# Editing a minibinder against a Methylobacterium SGNH hydrolase-type esterase

The target was an SGNH hydrolase-type esterase domain-containing protein from Methylobacterium.

Target sequence: MFLAGNSHAEIVGTALARWMPVVNGGIGGTSARGYAAQLDALVFGARAGTAVLFVGTNDILRRADPLSEATRSGFEAAAVRILDWLCAHADRVLVAAVPPLGPEAAAIRDPAAVDTYTAALRSLCEQRGRRFSCRFFDPFAGLRNGEPGLTTQAAPPDGVHLRDYDSVAAELAALMTVR

Starting binder sequence: MIVSEDELRKIYEIYLRVKSLVRRLRDEDGNIVYRVRFSVNVNGRIFRVKAIFDDEDVELEIEEYR

Modelled complex:
């Protein structure tokens, strides 16, 4: 299994190791554009069985005006490049929802954009599911039982990373056992 | 942290399976090297491994998670 995207991918990959060996292809702090710019450095001598994508958390900065068409379109273009690359280099691609933010992150990141960027990722993945094995999943659904885009489960002080990733890894591992 | 010979052998076997899914880097001298980072469970112990390698040699950095 190959994990792609931001720091969530890096952390989930270690938690997922309980069930399977995991290659960590994540880049801490990366936006979708940043990750897409790094695709040329990836050298696959064989296809990955499964690739999993975590992006969006670093694309919803308030400074970027993440609900504007310009920023949304830029994110979607970068996500298309990443998904097309992953679909070409893996037998199965799983795309995660954008996780909700702790209140501490809301000064820098816009919680109002979380569901919009999640919907964009879902749509891009579903468009590919007709030709490729691309599936959307939301391992953060249990964290969305409050205000939209927010959670109390994120770790202080950054409000970005979760207190633990075991439930995320367990949900991902369960998807790997689907027939 | 102590890694047994059996544990190291199992880690190396996983490295050989995953070394096809790598990032290309350049070292300080401009030479091409490859890096793969992976996590593996060996008998209930979770290891985080970074392999830096070329056609001749591999260096493994092994760290136990938690």

All structures and effects on binding described here were computed, and none was tested by experiment.

1. The first candidate combined R17L in the binder's first helix with V40R in its second strand. Predicted affinity was far lower than for the starting design, which served as the reference. Binder R17 had only grazed target P21, as had binder V40 with target A17, yet the edited binder could not be placed reliably on the target. Such marginal contacts did not explain the loss. Arginine may have been too bulky or polar for the valine's place, but neither edit was tried alone.

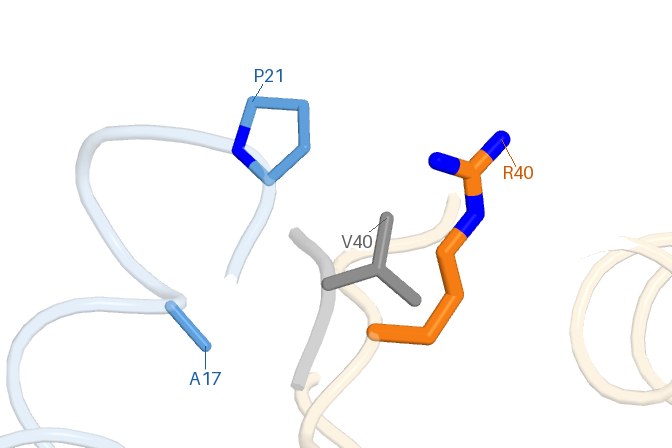
Binder edit V40R near target A17 and P21, with the old side chain in gray, the new one in orange and target residues in blue. The close-ups each come from a single predicted structure, whose polar contacts are dashed; the text follows the consensus of the predictions, so the two can differ.

2. The calculation strongly disfavored R23I, in the binder's first strand, paired with S39D in the second. In the reference, binder R23 hydrogen-bonded to target Q38 and lay against target A41 and L42, while binder S39 shared a backbone hydrogen bond with target V22. No dependable binding geometry emerged for the candidate. Isoleucine cannot form a side-chain hydrogen bond, and aspartate brings a charge close to the paired backbones, so either edit could have been responsible.

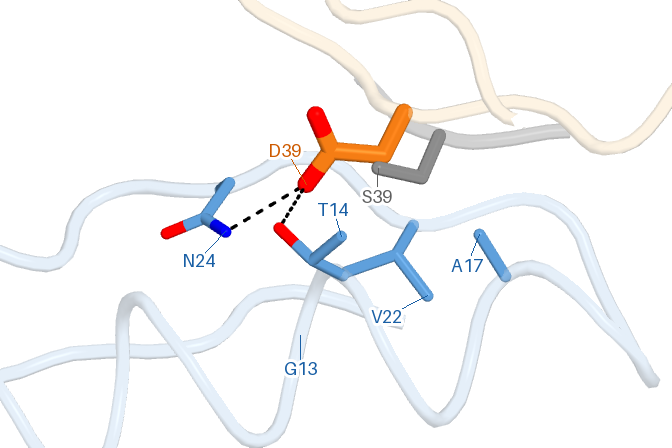
Binder edit S39D with target T14, A17, V22 and N24.

3. With the neighboring edits R37L and F38Y in the binder's second strand, predicted affinity was much lower. Binder R37 had formed a salt bridge with target E10, rested against target N24 and hydrogen-bonded to the backbone of target G26. Leucine lost all of these and kept only the position's backbone bond to target N24. Binder F38 had packed against target V23, whereas tyrosine merely brushed target V22 and V23. Both side chains gave up contacts, so the cost could not be assigned to one.

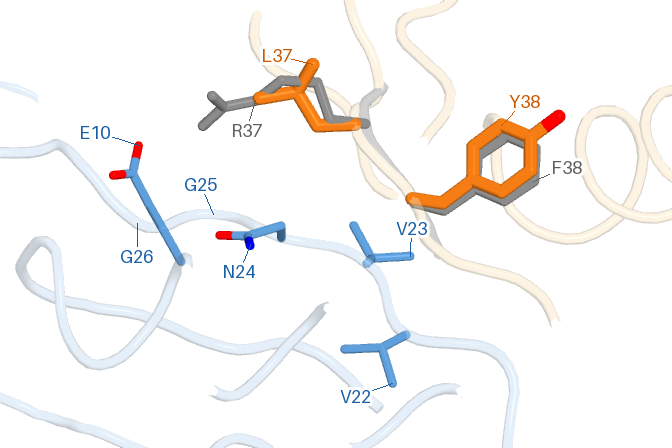
Binder edits R37L and F38Y with target E10 and V22 through G26.

4. R24E, a charge reversal in the binder's first strand, was heavily disfavored. Like arginine, glutamate made a backbone hydrogen bond with target A41 and packed against target V43. Elsewhere, binder N41 lost its hydrogen bond to the backbone of target R18. The unchanged local contacts offered no explanation, although repulsion between glutamate and the nearby target D40 was one possibility.

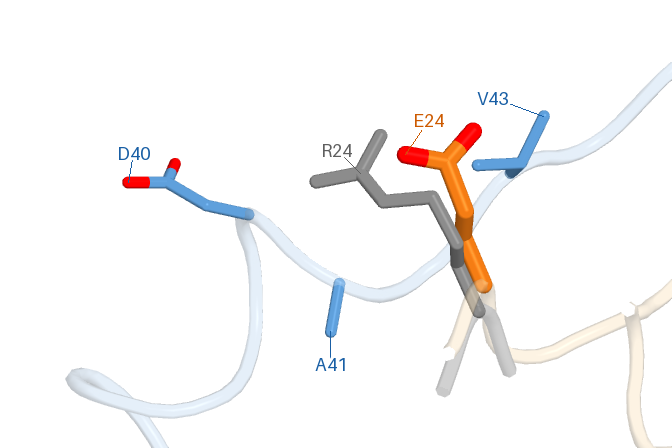
Binder edit R24E beside target D40, A41 and V43.

5. The edit L21T, in the loop between the binder's first helix and first strand, gave a far lower predicted affinity. Leucine had nestled against a hydrophobic patch formed by target V23, F44 and A48. With threonine, the model found no convincing complex. A short, polar side chain that branches near the backbone probably could not reach across this patch.

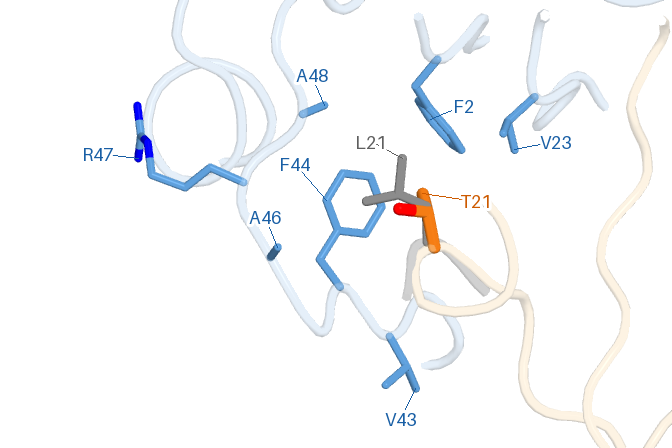
Binder edit L21T among target F2, V23, F44, R47 and A48.

6. The next candidate carried R24K in the binder's first strand and V36A in the second, and it was disfavored by a wide margin. Lysine preserved the backbone bond to target A41 but lost the packing against target V43. Alanine made no steady contact where valine had met target V23, and binder F38 also came away from that residue. Keeping the positive charge at position 24 was therefore not enough in this pair. Thinner nonpolar packing at either site may have accounted for the result.

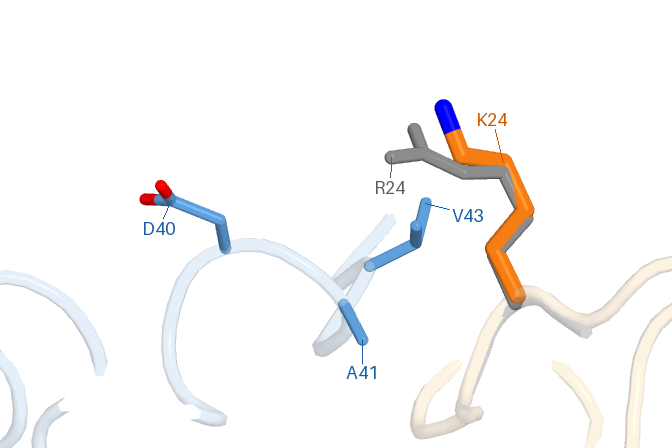
Binder edit R24K with target D40, A41 and V43.

7. Predicted affinity fell steeply when L21W in the binder's loop was combined with R37S in its second strand. The candidate's position on the target was too uncertain to read new contacts. Tryptophan might have crowded the site that leucine occupied at target V23, F44 and A48, while serine had neither the length nor the charge for arginine's salt bridge to target E10. The pair could not show whether tryptophan alone would be tolerated.

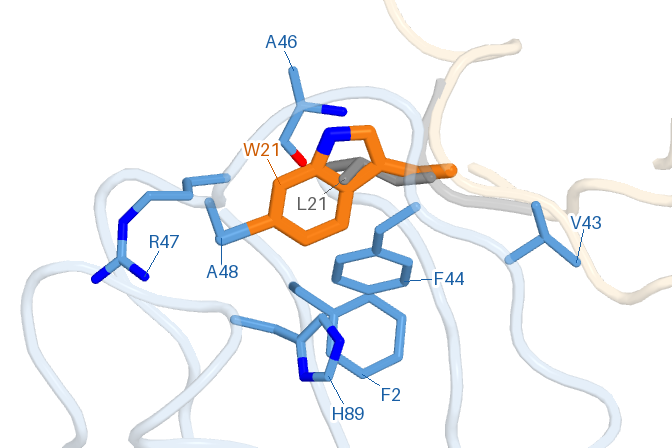
Binder edit L21W near target F2, F44, R47, A48 and H89.

8. On its own, F38L in the binder's second strand was strongly disfavored by the calculation. Phenylalanine had lain against target V23, and the leucine candidate had no well-defined bound arrangement. Since both residues are hydrophobic, the ring's size or shape may have mattered, perhaps also to the binder's own fold. The earlier candidate containing F38Y had also fared poorly, though its second edit prevented a clean comparison.

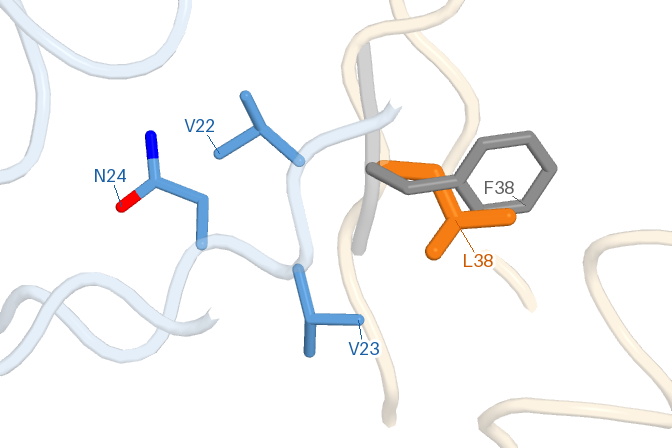
Binder edit F38L alongside target V22, V23 and N24.

9. R23L in the binder's first strand led to a much lower predicted affinity. No trustworthy complex was obtained to compare with arginine's contacts at target Q38, A41 and L42. Leucine could in principle supply nonpolar packing, but not the hydrogen bond to target Q38. Consistent with the earlier pair containing R23I, this suggested that the site suited a long side chain with a polar tip.

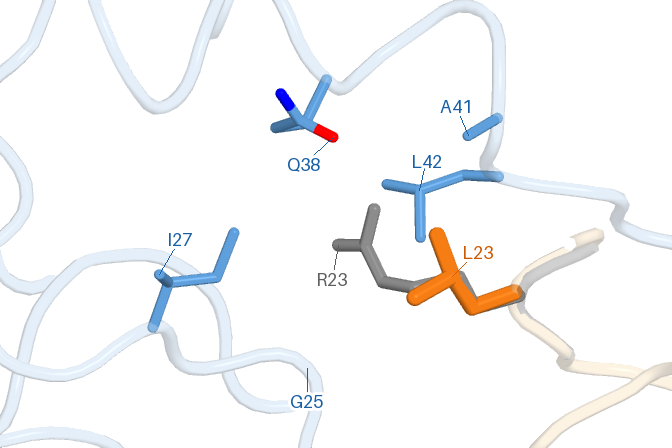
Binder edit R23L with target I27, Q38, A41 and L42.

10. For the binder loop edit L21K, predicted affinity was lower than the reference's, though the drop was smaller than with threonine. Lysine still touched target F44 and A48 but lost leucine's contact with target V23. Packing also disappeared between binder V22 and target V43, and between binder F38 and target V23. Lysine's long hydrocarbon stem probably replaced part of leucine, while its charged end was a poorer match for the hydrophobic patch.

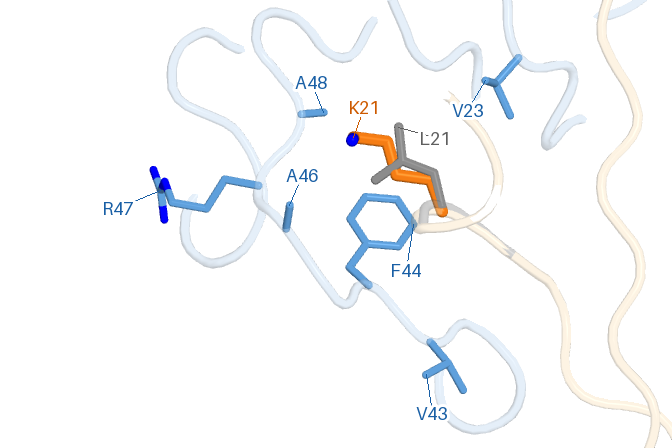
Binder edit L21K among target V23, F44, R47 and A48.

11. Y65I, in the loop at the binder's C-terminus, was disfavored. Isoleucine rested against target T14 just as tyrosine had, but the surrounding contacts shifted. Binder I46 gained packing with target A17, binder R48 lost its packing with target T14, and binder N41 lost its bond to the backbone of target R18. The larger tyrosine may have helped hold these neighbors in place.

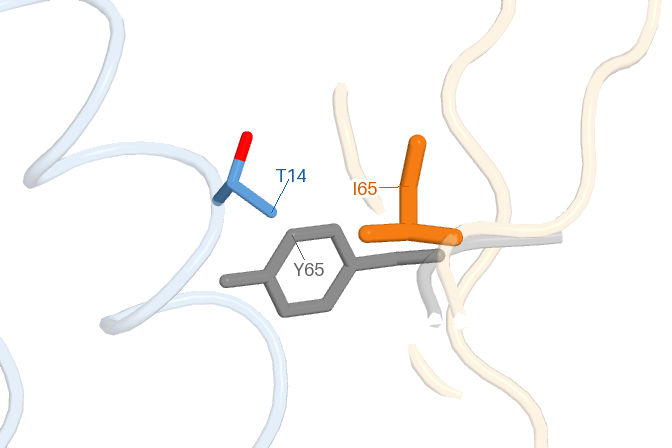
Binder edit Y65I next to target T14.

12. A candidate with V22D in the binder's loop and S39P in its second strand had a far lower predicted affinity. Binder V22 had met target V43 through both a backbone hydrogen bond and packing, and binder S39 had paired with the backbone of target V22. The calculation did not settle on a credible placement for the candidate. Proline lacks an amide hydrogen and tends to disrupt strands, while aspartate would set a charge beside a nonpolar side chain. Either could have upset the pairing.

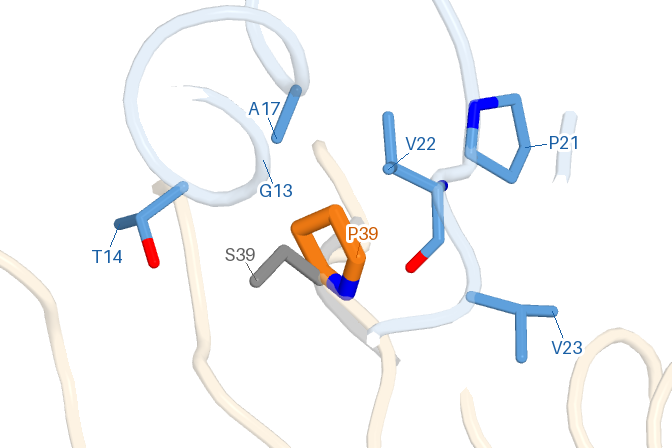
Binder edit S39P, laid onto the reference's pose, with target T14, A17, P21, V22 and V23.

13. Together, I14L in the binder's first helix and S20N in the following loop left predicted affinity essentially unchanged, and the starting design remained the reference. Leucine took over isoleucine's packing against target P21, and asparagine kept serine's packing and backbone bond with target G45. Binder R37 gained a hydrogen bond to the backbone of target N24, while binder N41 lost its bond to that of target R18. The edits were presumably tolerated because one conserved hydrophobic bulk and the other sat where the hydrogen bond needed no particular side chain.

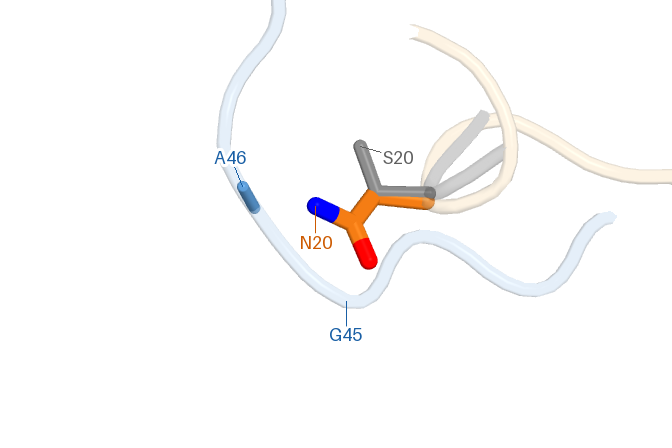
Binder edit S20N beside target G45 and A46.

14. The calculation sharply disfavored R37N in the binder's second strand. How this candidate would sit on the target was unresolved. Asparagine can form hydrogen bonds, but it is neutral and probably too short to span target E10, N24 and G26 as arginine had. This single edit supported what the pairs containing leucine and serine had suggested, that the position depended on arginine's reach, its charge or both.

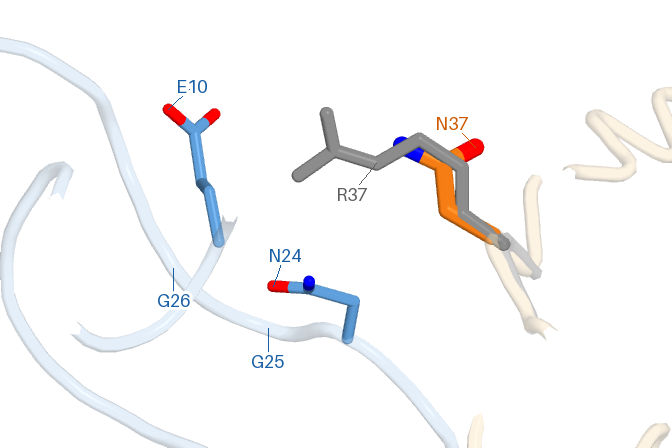
Binder edit R37N with target E10, N24, G25 and G26.

15. L21Y in the binder's loop was favored by the calculation, and this candidate became the reference. Tyrosine retained leucine's contacts with target V23, F44 and A48, and it also packed against target R47 and hydrogen-bonded to its backbone. These gains apparently outweighed the loss of binder F38's packing with target V23 and binder N41's bond to target R18. A flat ring tipped with a hydroxyl plausibly covered the hydrophobic patch better than threonine or lysine could, while offering a polar group that leucine lacked.

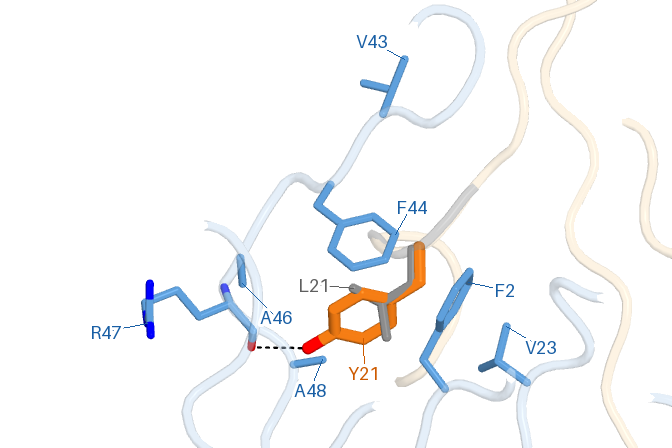
Binder edit L21Y among target F2, V23, F44, R47 and A48.

16. Adding V22A in the binder's loop and R48Q in its third strand gave a higher predicted affinity than that of the L21Y reference, and both edits were kept. Alanine held the backbone bond to target V43 but gave up valine's packing there. Binder R24 also lost its packing with target V43, which binder Y34 now touched. Nearby, binder S20 gained a backbone bond with target F44, and binder Y21 reached target F2. Glutamine maintained arginine's packing against target T14 and added a hydrogen bond to it. The smaller alanine may have let the loop settle closer, and glutamine's amide may have suited the threonine hydroxyl, but their contributions were not separated.

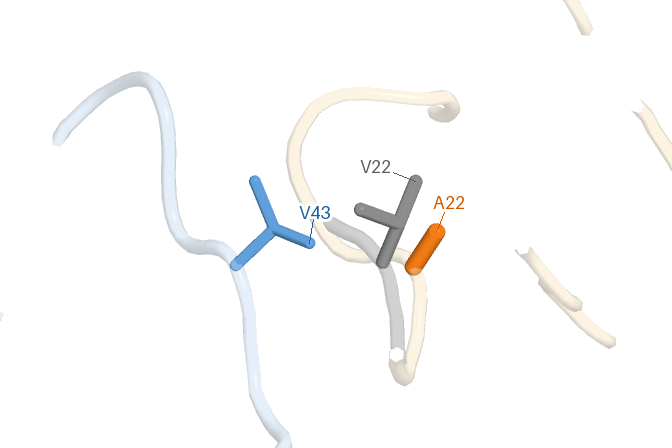
Binder edit V22A next to target V43.

The best design was this last candidate, which carried L21Y, V22A and R48Q. Its predicted affinity was far higher than that of the starting design, and its interface was modeled with confidence.

Final binder sequence: MIVSEDELRKIYEIYLRVKSYARRLRDEDGNIVYRVRFSVNVNGRIFQVKAIFDDEDVELEIEEYR

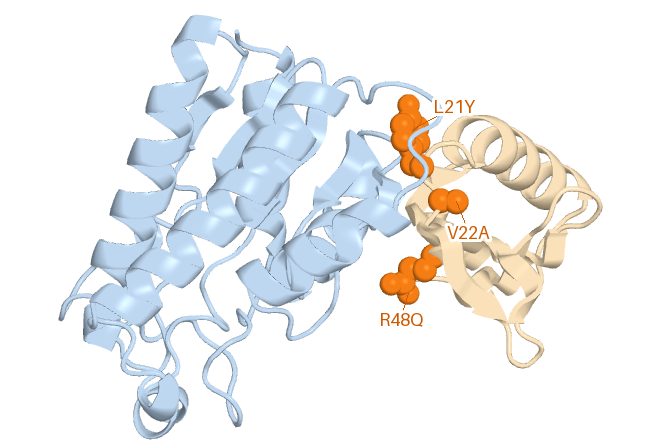
The whole final complex, with the target in pale blue, the binder in pale orange and the side chains from L21Y, V22A and R48Q as orange spheres.

Overall, the predictions favored a binder that paired its backbone with two stretches of this target. Binder S20, A22 and R24 bonded to target A41 and V43 through G45, while binder R37 and S39 bonded to target N24 and V22. Among the side chains, the calculation preferred tyrosine at binder position 21, where it covered target F2, V23, F44 and A48 and hydrogen-bonded to the backbone of target R47. It also preferred arginine at binder position 23, by target Q38, at position 24, by target D40, and at position 37, opposite target E10. Phenylalanine remained the choice at binder position 38, even though its direct contact was gone in the final design. A small alanine at binder position 22 and a neutral, hydrogen-bonding glutamine at position 48 were favored as a pair.

The predictions argued against threonine or lysine at binder position 21, an aliphatic residue at 23, a negative charge at 24, a shorter neutral residue at 37, and aliphatic replacements for the rings at 38 and 65. Aspartate at binder position 22, alanine at 36, aspartate or proline at 39 and arginine at 40 appeared only in disfavored pairs, so the case for avoiding each was less certain.